# Reshaping a minibinder against a kinesin light chain

A tryptophan sits on one of the helices of this fungal (leotiomyceta) kinesin light chain, its broad ring surrounded by smaller, mostly polar side chains. The starting design, a 63-residue minibinder, laid two helices across this surface. All structures and binding outcomes here came from computation, and none from experiment.

Target: MKRVLGQEHPETLMSMANLAVTYRNQGRWKEAEDLGVQVIETRKRVLGQEHPDTLMSMANLAVIYQEQGRWKEAEDLGVQMIEIRKRVLGQEHPGTLMSMANLAATYQNQGRWKEAGDLGVQVIEIRKRVLGQEHPDTLMSMANLAWTWKSQDQHDKSLELMVACVRLQEKILGIDHPDTISCLATLRTWQVD

Starting binder: SEREALRLLWRSQKERFKRAREEAEEYFEENDVSPEDRRREMQALENEFATQKTIFRAMLRRV

Co-folded model of the target and the binder:
């Protein structure tokens, strides 16, 4: 069934994509990769290379590569996904921003802190405008960039950004919220120096 | 230490995504979201979590 008709059926492709994520979570990288590649190839043929579901499958495969420390493969997919999503969905679409954040994570693991920081700035600027300064995704982006700048020894910029993040967390979530507490702990570590 | 601060941040992020999953499930029930759309949204959430985990691992290695 799957070889003749079922493999290309949308429900079958979704089940295969979910199974690949399950294999990923189990640490079964080869099985996750093999199934993920298969889903991507089929979705490209049936739905098109630029279809959102095809791009989601590529994003899942990029994560599988990242879990294995295969940063170059993850980077190659990340660049492709960003280029397609910018054109098809727009530069400010949540999916485009997620692809940019994921590529930044790959750069961080390669020690390419400048490239990661440049993407992080772009993501924050767009999220502030589209979602608002107080949106949880904006705040997560701010904390991530602050740590990235810390890794670049840009201590003044990292500290300033983390302070801004904490100020907003206190306003929106309260001083006792776990997110606020964790970022305050970070600040205290950075300010003791 | 920076390592302890990062661990606190990661714990906070794990709890944030746990809450986000629970809120998504509540939204799906309240709005009769289709099984297909539920799977799409949950997969997007899982990929967001995986991205944050990858960021955390990179930062933890630095400290």
């Amino acid at each position: 069934m799957k070889r003749v008709l079922g493999q290309e059926h949308p429900e079958t492709l979704m089940s295969m994509a979910n199974l690949a994520v399950t294999y990923r979570n189990q640490g079964r990288w080869k099985e996750a990769e093999d199934l993920g590649v298969q889903v991507i190839e089929t979705r490209k043929r049936v739905l098109g290379q630029e279809h959102p579901d095809t791009l989601m499958s590529m994003a899942n495969l990029a994560v599988i590569y990242q879990e294995q420390g295969r940063w170059k493969e993850a980077e190659d997919l990340g660049v492709q996904m960003i280029e397609i999503r910018k054109r098809v969905l727009g530069q400010e679409h949540p999916g485009t921003l997620m692809s940019m954040a994921n590529l930044a994570a790959t750069y961080q693991n390669q020690g390419r802190w400048k490239e990661a920081g440049d993407l992080g700035v772009q993501v924050i600027e767009i999220r502030k405008r589209v979602l608002g300064q107080e949106h949880p995704d904006t705040l997560m982006s701010m904390a991530n960039l602050a740590w990235t700048w810390k890794s670049q020894d840009q201590h003044d910029k990292s500290l300033e950004l983390m302070v801004a993040c904490v100020r907003l967390q206190e306003k929106i979530l309260g001083i006792d919220h776990p997110d606020t507490i964790s970022c305050l702990a970070t600040l205290r570590t950075w300010q003791v120096d | 230490s920076e390592r302890e601060a990062l661990r606190l941040l990661w714990r906070s992020q794990k709890e944030r995504f746990k809450r986000a999953r629970e809120e998504a499930e509540e939204y799906f029930e309240e709005n009769d979201v289709s099984p297909e759309d539920r799977r799409r949204e949950m997969q997007a959430l899982e990929n967001e979590f995986a991205t944050q985990k990858t960021i955390f691992r990179a930062m933890l290695r630095r400290v």

A script chose the substitutions, all in the binder. Each step was built on, and compared with, the best design so far: the working design.

## Step 1: p.Arg39Gln

Binder Arg39, in the second helix, lay against target Met14 and Asn18. Carrying p.Arg39Gln, the binder was improved in predicted binding and became the working design. Glutamine kept those contacts and hydrogen-bonded to the target's Met14 backbone, Asn18 and Arg43. A neutral amide, able to both donate and accept hydrogen bonds, probably suited a site that already held an arginine.

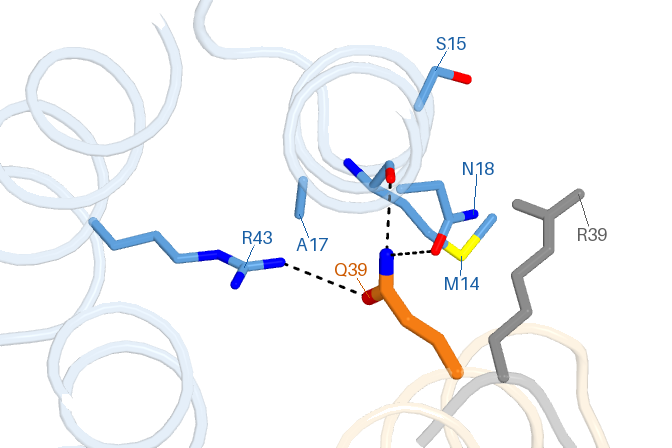
p.Arg39Gln with target Met14, Asn18 and Arg43, showing the old side chain in gray, the new in orange and target residues in blue. In every panel, a dashed line is a polar contact in that particular model; the discussion ignores those that don't recur across predictions.

## Step 2: p.Glu15Leu

Binder Glu15, in the first helix, had no lasting contact with the target. The p.Glu15Leu variant was predicted to engage as strongly as the working design, and was not kept. Leucine reached target Pro178, but binder Ser12 lost a hydrogen bond to the target's Asp179 backbone, perhaps offsetting the gain.

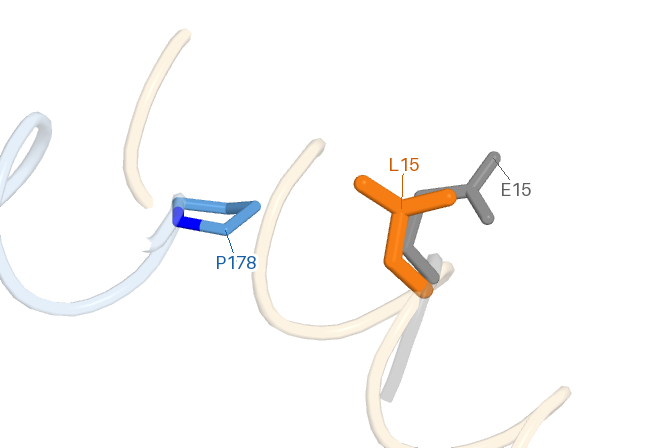
p.Glu15Leu beside target Pro178.

## Step 3: p.Leu6Gln + p.Glu46Arg + p.Arg57Met

Binder Leu6 rested on the target's tryptophan, Trp147. Binder Glu46 hydrogen-bonded to target Arg24 and Asn25, and binder Arg57 formed a salt bridge with target Glu67. This trio was flagged as probably far looser than the working design and dropped. No reliable bound arrangement emerged. Lost hydrophobic packing, a positive charge near target Arg24 and a missing salt bridge were all plausible causes.

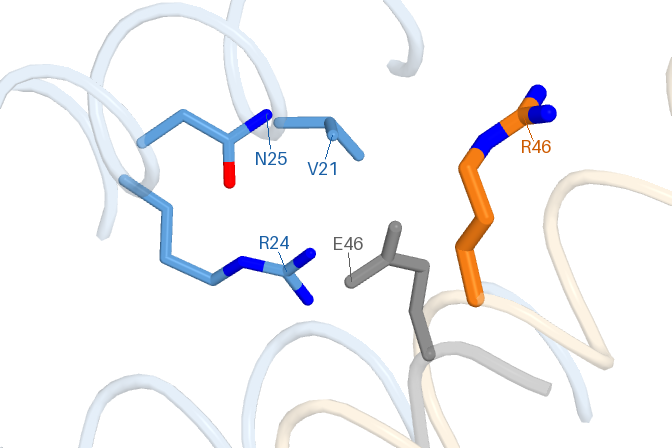
p.Glu46Arg with target Val21, Arg24 and Asn25.

## Step 4: p.Val63Met

The binder's terminal Val63 only grazed target Trp147. With p.Val63Met, predicted binding was unchanged, and valine stayed. Methionine did settle against the ring, but a contact from a potentially mobile chain end may have been worth little.

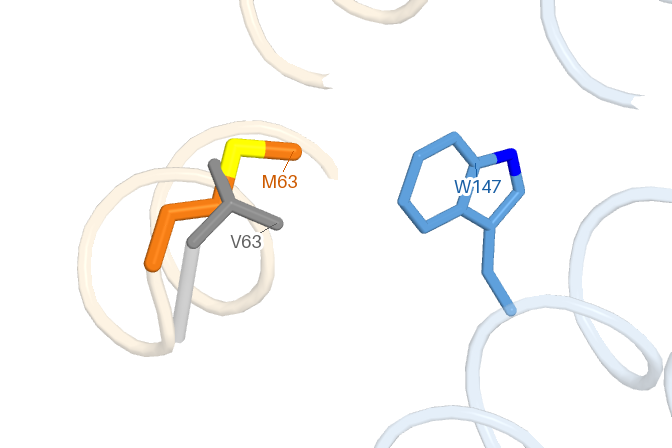
p.Val63Met beside target Trp147.

## Step 5: p.Glu2Asp

Binder Glu2 touched target Trp147 and Trp190, hydrogen-bonding to the latter. The p.Glu2Asp variant bound as strongly as the working design in the model, and was set aside. Aspartate gave up the packing against target Trp190 but kept the hydrogen bond, suggesting that either acid could serve.

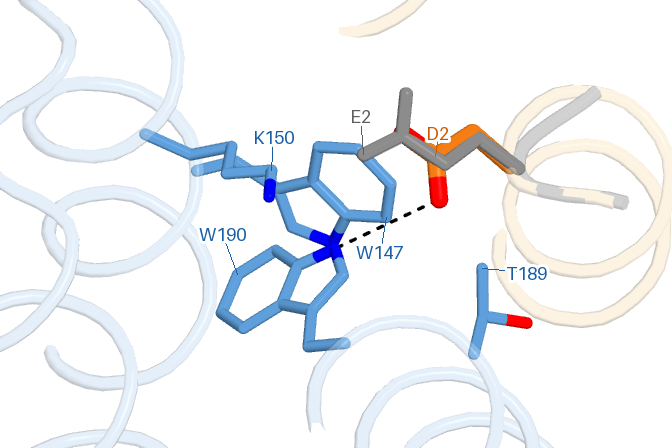
p.Glu2Asp with target Trp147, Lys150 and Trp190.

## Step 6: p.Ser1Thr + p.Ala50Arg + p.Ala58Leu

Binder Ser1 brushed target Thr189. In the second helix, Ala50 sat against target Val63, and Ala58 against target Gln108 and Asn109. The prediction flagged this combination as probably much looser than the working design, so it was discarded.

Threonine changed little, and leucine reached target Trp113. Arginine formed a salt bridge with target Glu67 but also approached the like-charged Arg24. Meanwhile, binder Glu48 and Thr51 lost contact with target Met98 and Ala101, respectively. The added bulk may have unseated the helix, though no single substitution could be blamed.

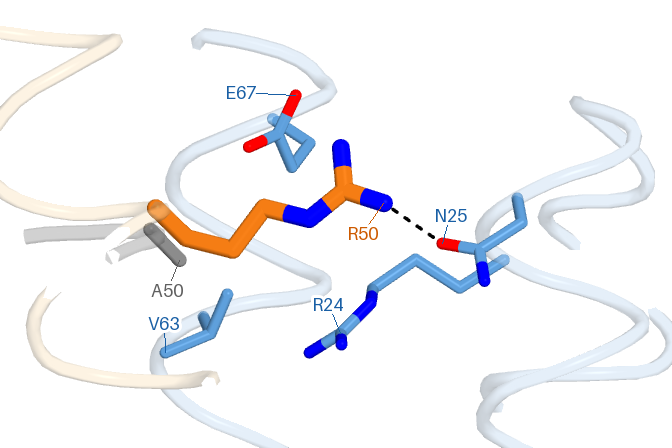
p.Ala50Arg with target Arg24, Asn25, Val63 and Glu67.

## Step 7: p.Glu46Asp

Binder Glu46 hydrogen-bonded to target Asn25 and made a backbone hydrogen bond with target Arg24. Carrying p.Glu46Asp, the binder was unchanged in computed binding, and glutamate remained. The shorter acid merely skimmed target Val21 and Arg24, so those bonds were apparently dispensable.

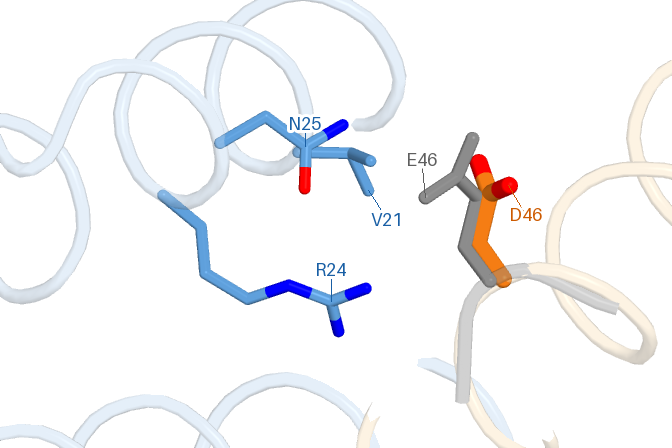
p.Glu46Asp with target Val21, Arg24 and Asn25.

## Step 8: p.Thr51Met

Binder Thr51, midway along the second helix, nestled against target Ala101 and Asn102 and hydrogen-bonded to the asparagine. The p.Thr51Met variant was predicted to engage far less strongly than the working design, and was rejected. Methionine touched the same residues without the hydrogen bond, while binder Thr54 came away from target Trp71 and Ala105. The site seemed to suit a compact side chain with a hydroxyl.

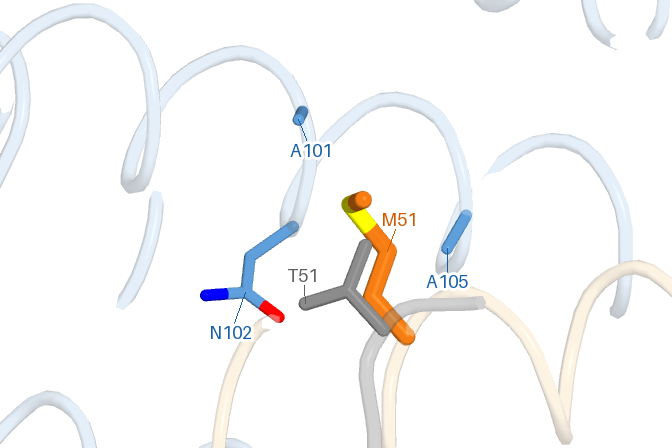
p.Thr51Met with target Ala101, Asn102 and Ala105.

## Step 9: p.Pro35Leu + p.Glu46Phe + p.Thr54Val

Binder Pro35 touched target Met14, and Glu46 bonded to target Arg24 and Asn25. Binder Thr54 lay against target Gln66, Trp71 and Ala105, with a backbone hydrogen bond to Asn109. These substitutions were flagged as probably far looser than the working design and went no further.

Leucine made no stable contact, phenylalanine leaned on target Asn25, and valine preserved threonine's contacts. Binder Glu36 neared the like-charged target Asp53, and binder Thr51 left target Ala101. These shifts did not clearly explain so large a drop.

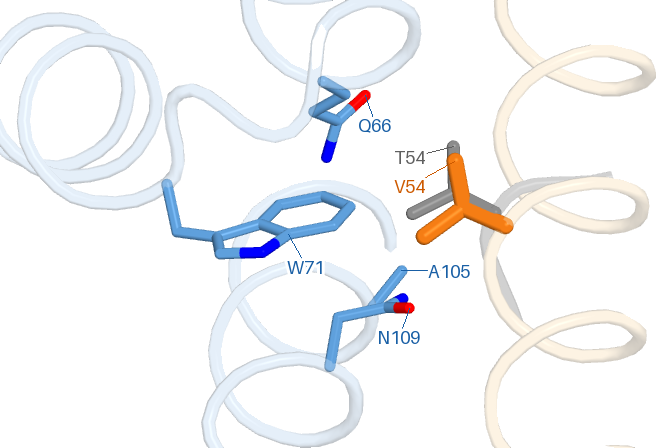
p.Thr54Val with target Gln66, Trp71, Ala105 and Asn109.

## Step 10: p.Glu36Tyr + p.Gln43Leu + p.Ala44Gly

Binder Glu36 grazed target Met14, Gln43 packed against target Met56, and Ala44 brushed target Met56 and Met98. With all three replaced, predicted binding was unchanged, and the working design stood. Tyrosine covered target Pro10, Glu11 and Met14 and hydrogen-bonded to Asp53, while leucine met target Ala17, Asn18 and Val21. Glycine made little contact, and its tendency to destabilize helices may have cancelled any gains.

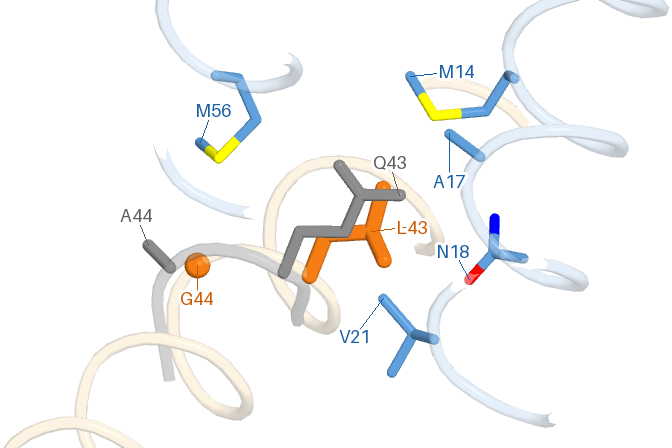
p.Gln43Leu + p.Ala44Gly with target Ala17, Asn18, Val21 and Met56.

## Step 11: p.Leu6Glu + p.Gln13Ser + p.Ile55Lys

Binder Leu6 rested on target Trp147, and Gln13 lightly touched target Met140 and Asp179. Binder Ile55 sat among target Ala105, Gln108 and Asn144. This variant was expected to engage far less strongly than the working design, and was dropped. The model could not place it on the target with confidence. Putting charges at two packed positions may have been costly, but neither was tested alone.

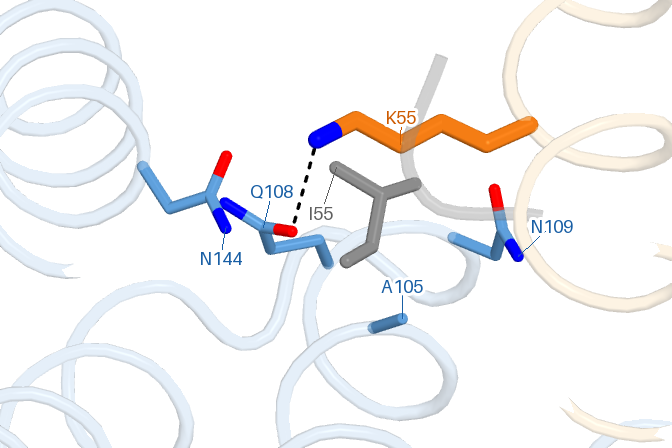
p.Ile55Lys with target Ala105, Gln108 and Asn144.

## Step 12: p.Met59Phe

Binder Met59, late in the second helix, lay against target Asn144 and Trp147. Flagged as probably tighter, p.Met59Phe became the new working design. Phenylalanine kept both neighbors and added target Gln108, Trp113 and Thr148. Its rigid ring likely filled the space by the tryptophans better than a slender, flexible methionine.

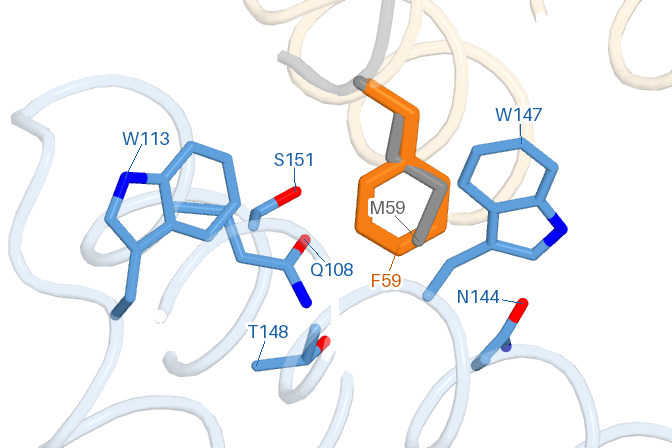
p.Met59Phe with target Gln108, Trp113, Asn144, Trp147 and Thr148.

## Step 13: p.Thr51Gly

Binder Thr51 still packed against target Ala101 and hydrogen-bonded to Asn102. Carrying p.Thr51Gly, the binder was greatly impaired in predicted binding, so threonine stayed. Glycine scarcely reached target Asn102 and Ala105. Like the larger methionine, it lacked the hydrogen bond, suggesting that threonine's hydroxyl, probably along with its size, mattered here.

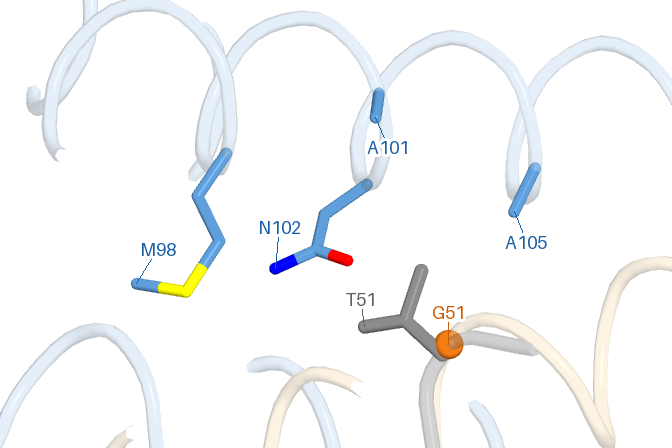
p.Thr51Gly with target Ala101, Asn102 and Ala105.

## Step 14: p.Leu9Met + p.Gln13Asn + p.Gln43Ser

Binder Leu9, Gln13 and Gln43 touched target Ser182, Met140 and Met56, respectively. The variant was computed to engage as strongly as the working design, and was not adopted. Methionine added target Trp147, asparagine drew back from target Met140, and serine still reached target Met56. Binder Arg16 lost its salt bridge with target Asp137. Small gains and losses may have balanced.

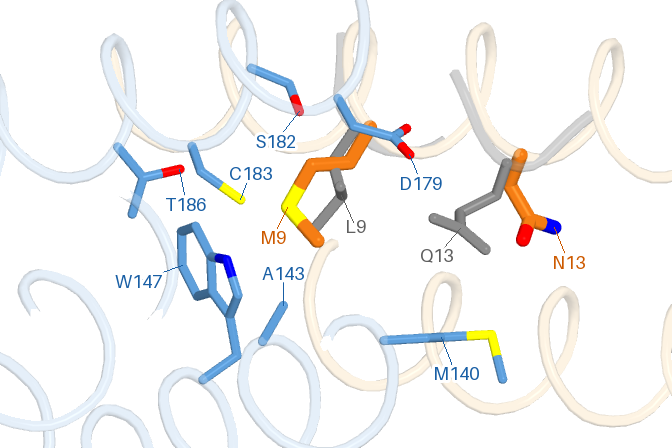
p.Leu9Met + p.Gln13Asn with target Met140, Trp147, Asp179 and Ser182.

## Step 15: p.Ala20Arg + p.Asn47Phe + p.Ile55Ser

Binder Ala20 made no regular target contact, Asn47 hydrogen-bonded to target Arg24, and Ile55 packed against target Ala105, Gln108 and Asn144. The combination was flagged as probably tighter than the working design, and all three were carried forward.

Arginine also stayed clear of the target. Phenylalanine settled onto a largely hydrophobic patch of target Ala59, Val63, Met98 and Asn102. Serine hydrogen-bonded to target Gln108 and Asn144, while binder Gln52 lost its bond to the latter. Both the ring and the hydroxyl plausibly matched their surroundings, but their contributions could not be separated.

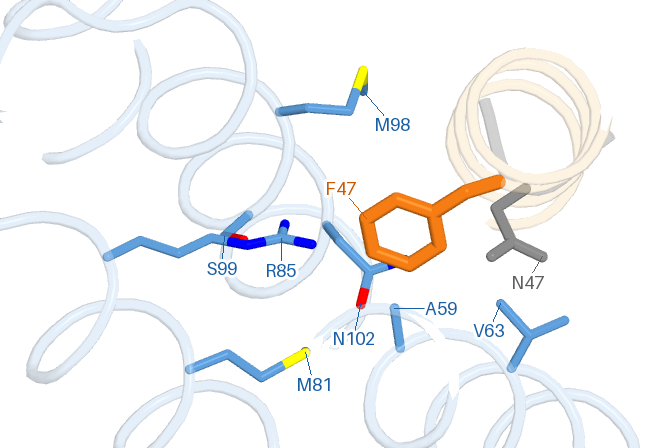
p.Asn47Phe with target Ala59, Val63, Met98 and Asn102.

## Step 16: p.Lys53Arg

Binder Lys53 formed a salt bridge with target Glu67. With p.Lys53Arg, predicted binding was unchanged, and lysine was retained. Arginine made the same bridge, so either positive side chain seemed adequate.

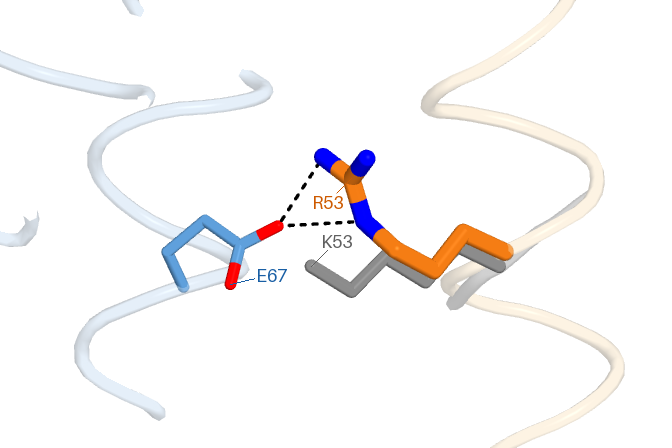
p.Lys53Arg beside target Glu67.

## The resulting design

The best design came from step 15 and carried p.Ala20Arg + p.Arg39Gln + p.Asn47Phe + p.Ile55Ser + p.Met59Phe. It was predicted to bind far better than the start, with a confidently modelled interface.

Final binder: SEREALRLLWRSQKERFKRRREEAEEYFEENDVSPEDRQREMQALEFEFATQKTSFRAFLRRV

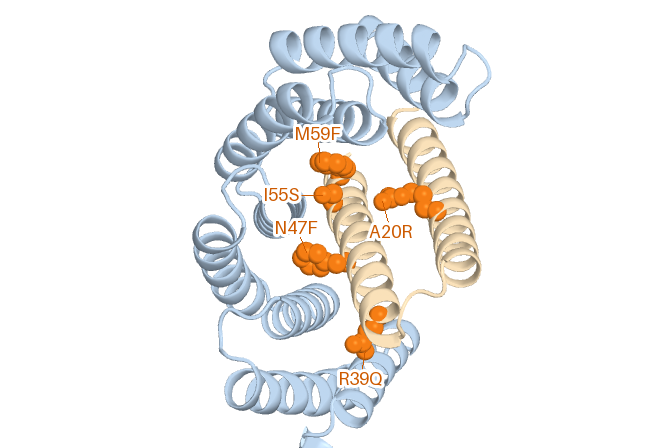
The final complex, with the target pale blue, the binder pale orange and side chains differing from the start as orange spheres.

## What the predictions favored

The clearest preferences lay along the binder's second helix. The predictions favored glutamine at 39, bonding to target Asn18 and Arg43; threonine at 51, bonding to target Asn102; and phenylalanine at 59, by target Trp113 and Trp147. Phenylalanine at 47, on the hydrophobic patch, and serine at 55, between target amides, were favored only as part of a group.

The best design also kept an acid at 2 by target Trp190, leucine at 6 against target Trp147, and positive charges at 53 and 57 facing target Glu67. Conservative swaps at 2, 46 and 53 were tolerated, while extra contact from 15 or 63 brought no predicted gain.

The firmest thing to avoid was replacing binder Thr51 with a larger nonpolar residue or with glycine. More tentatively, since they came in combinations, the predictions disfavored polar or charged residues at 6, lysine at 55 and bulky replacements for the alanines at 50 and 58.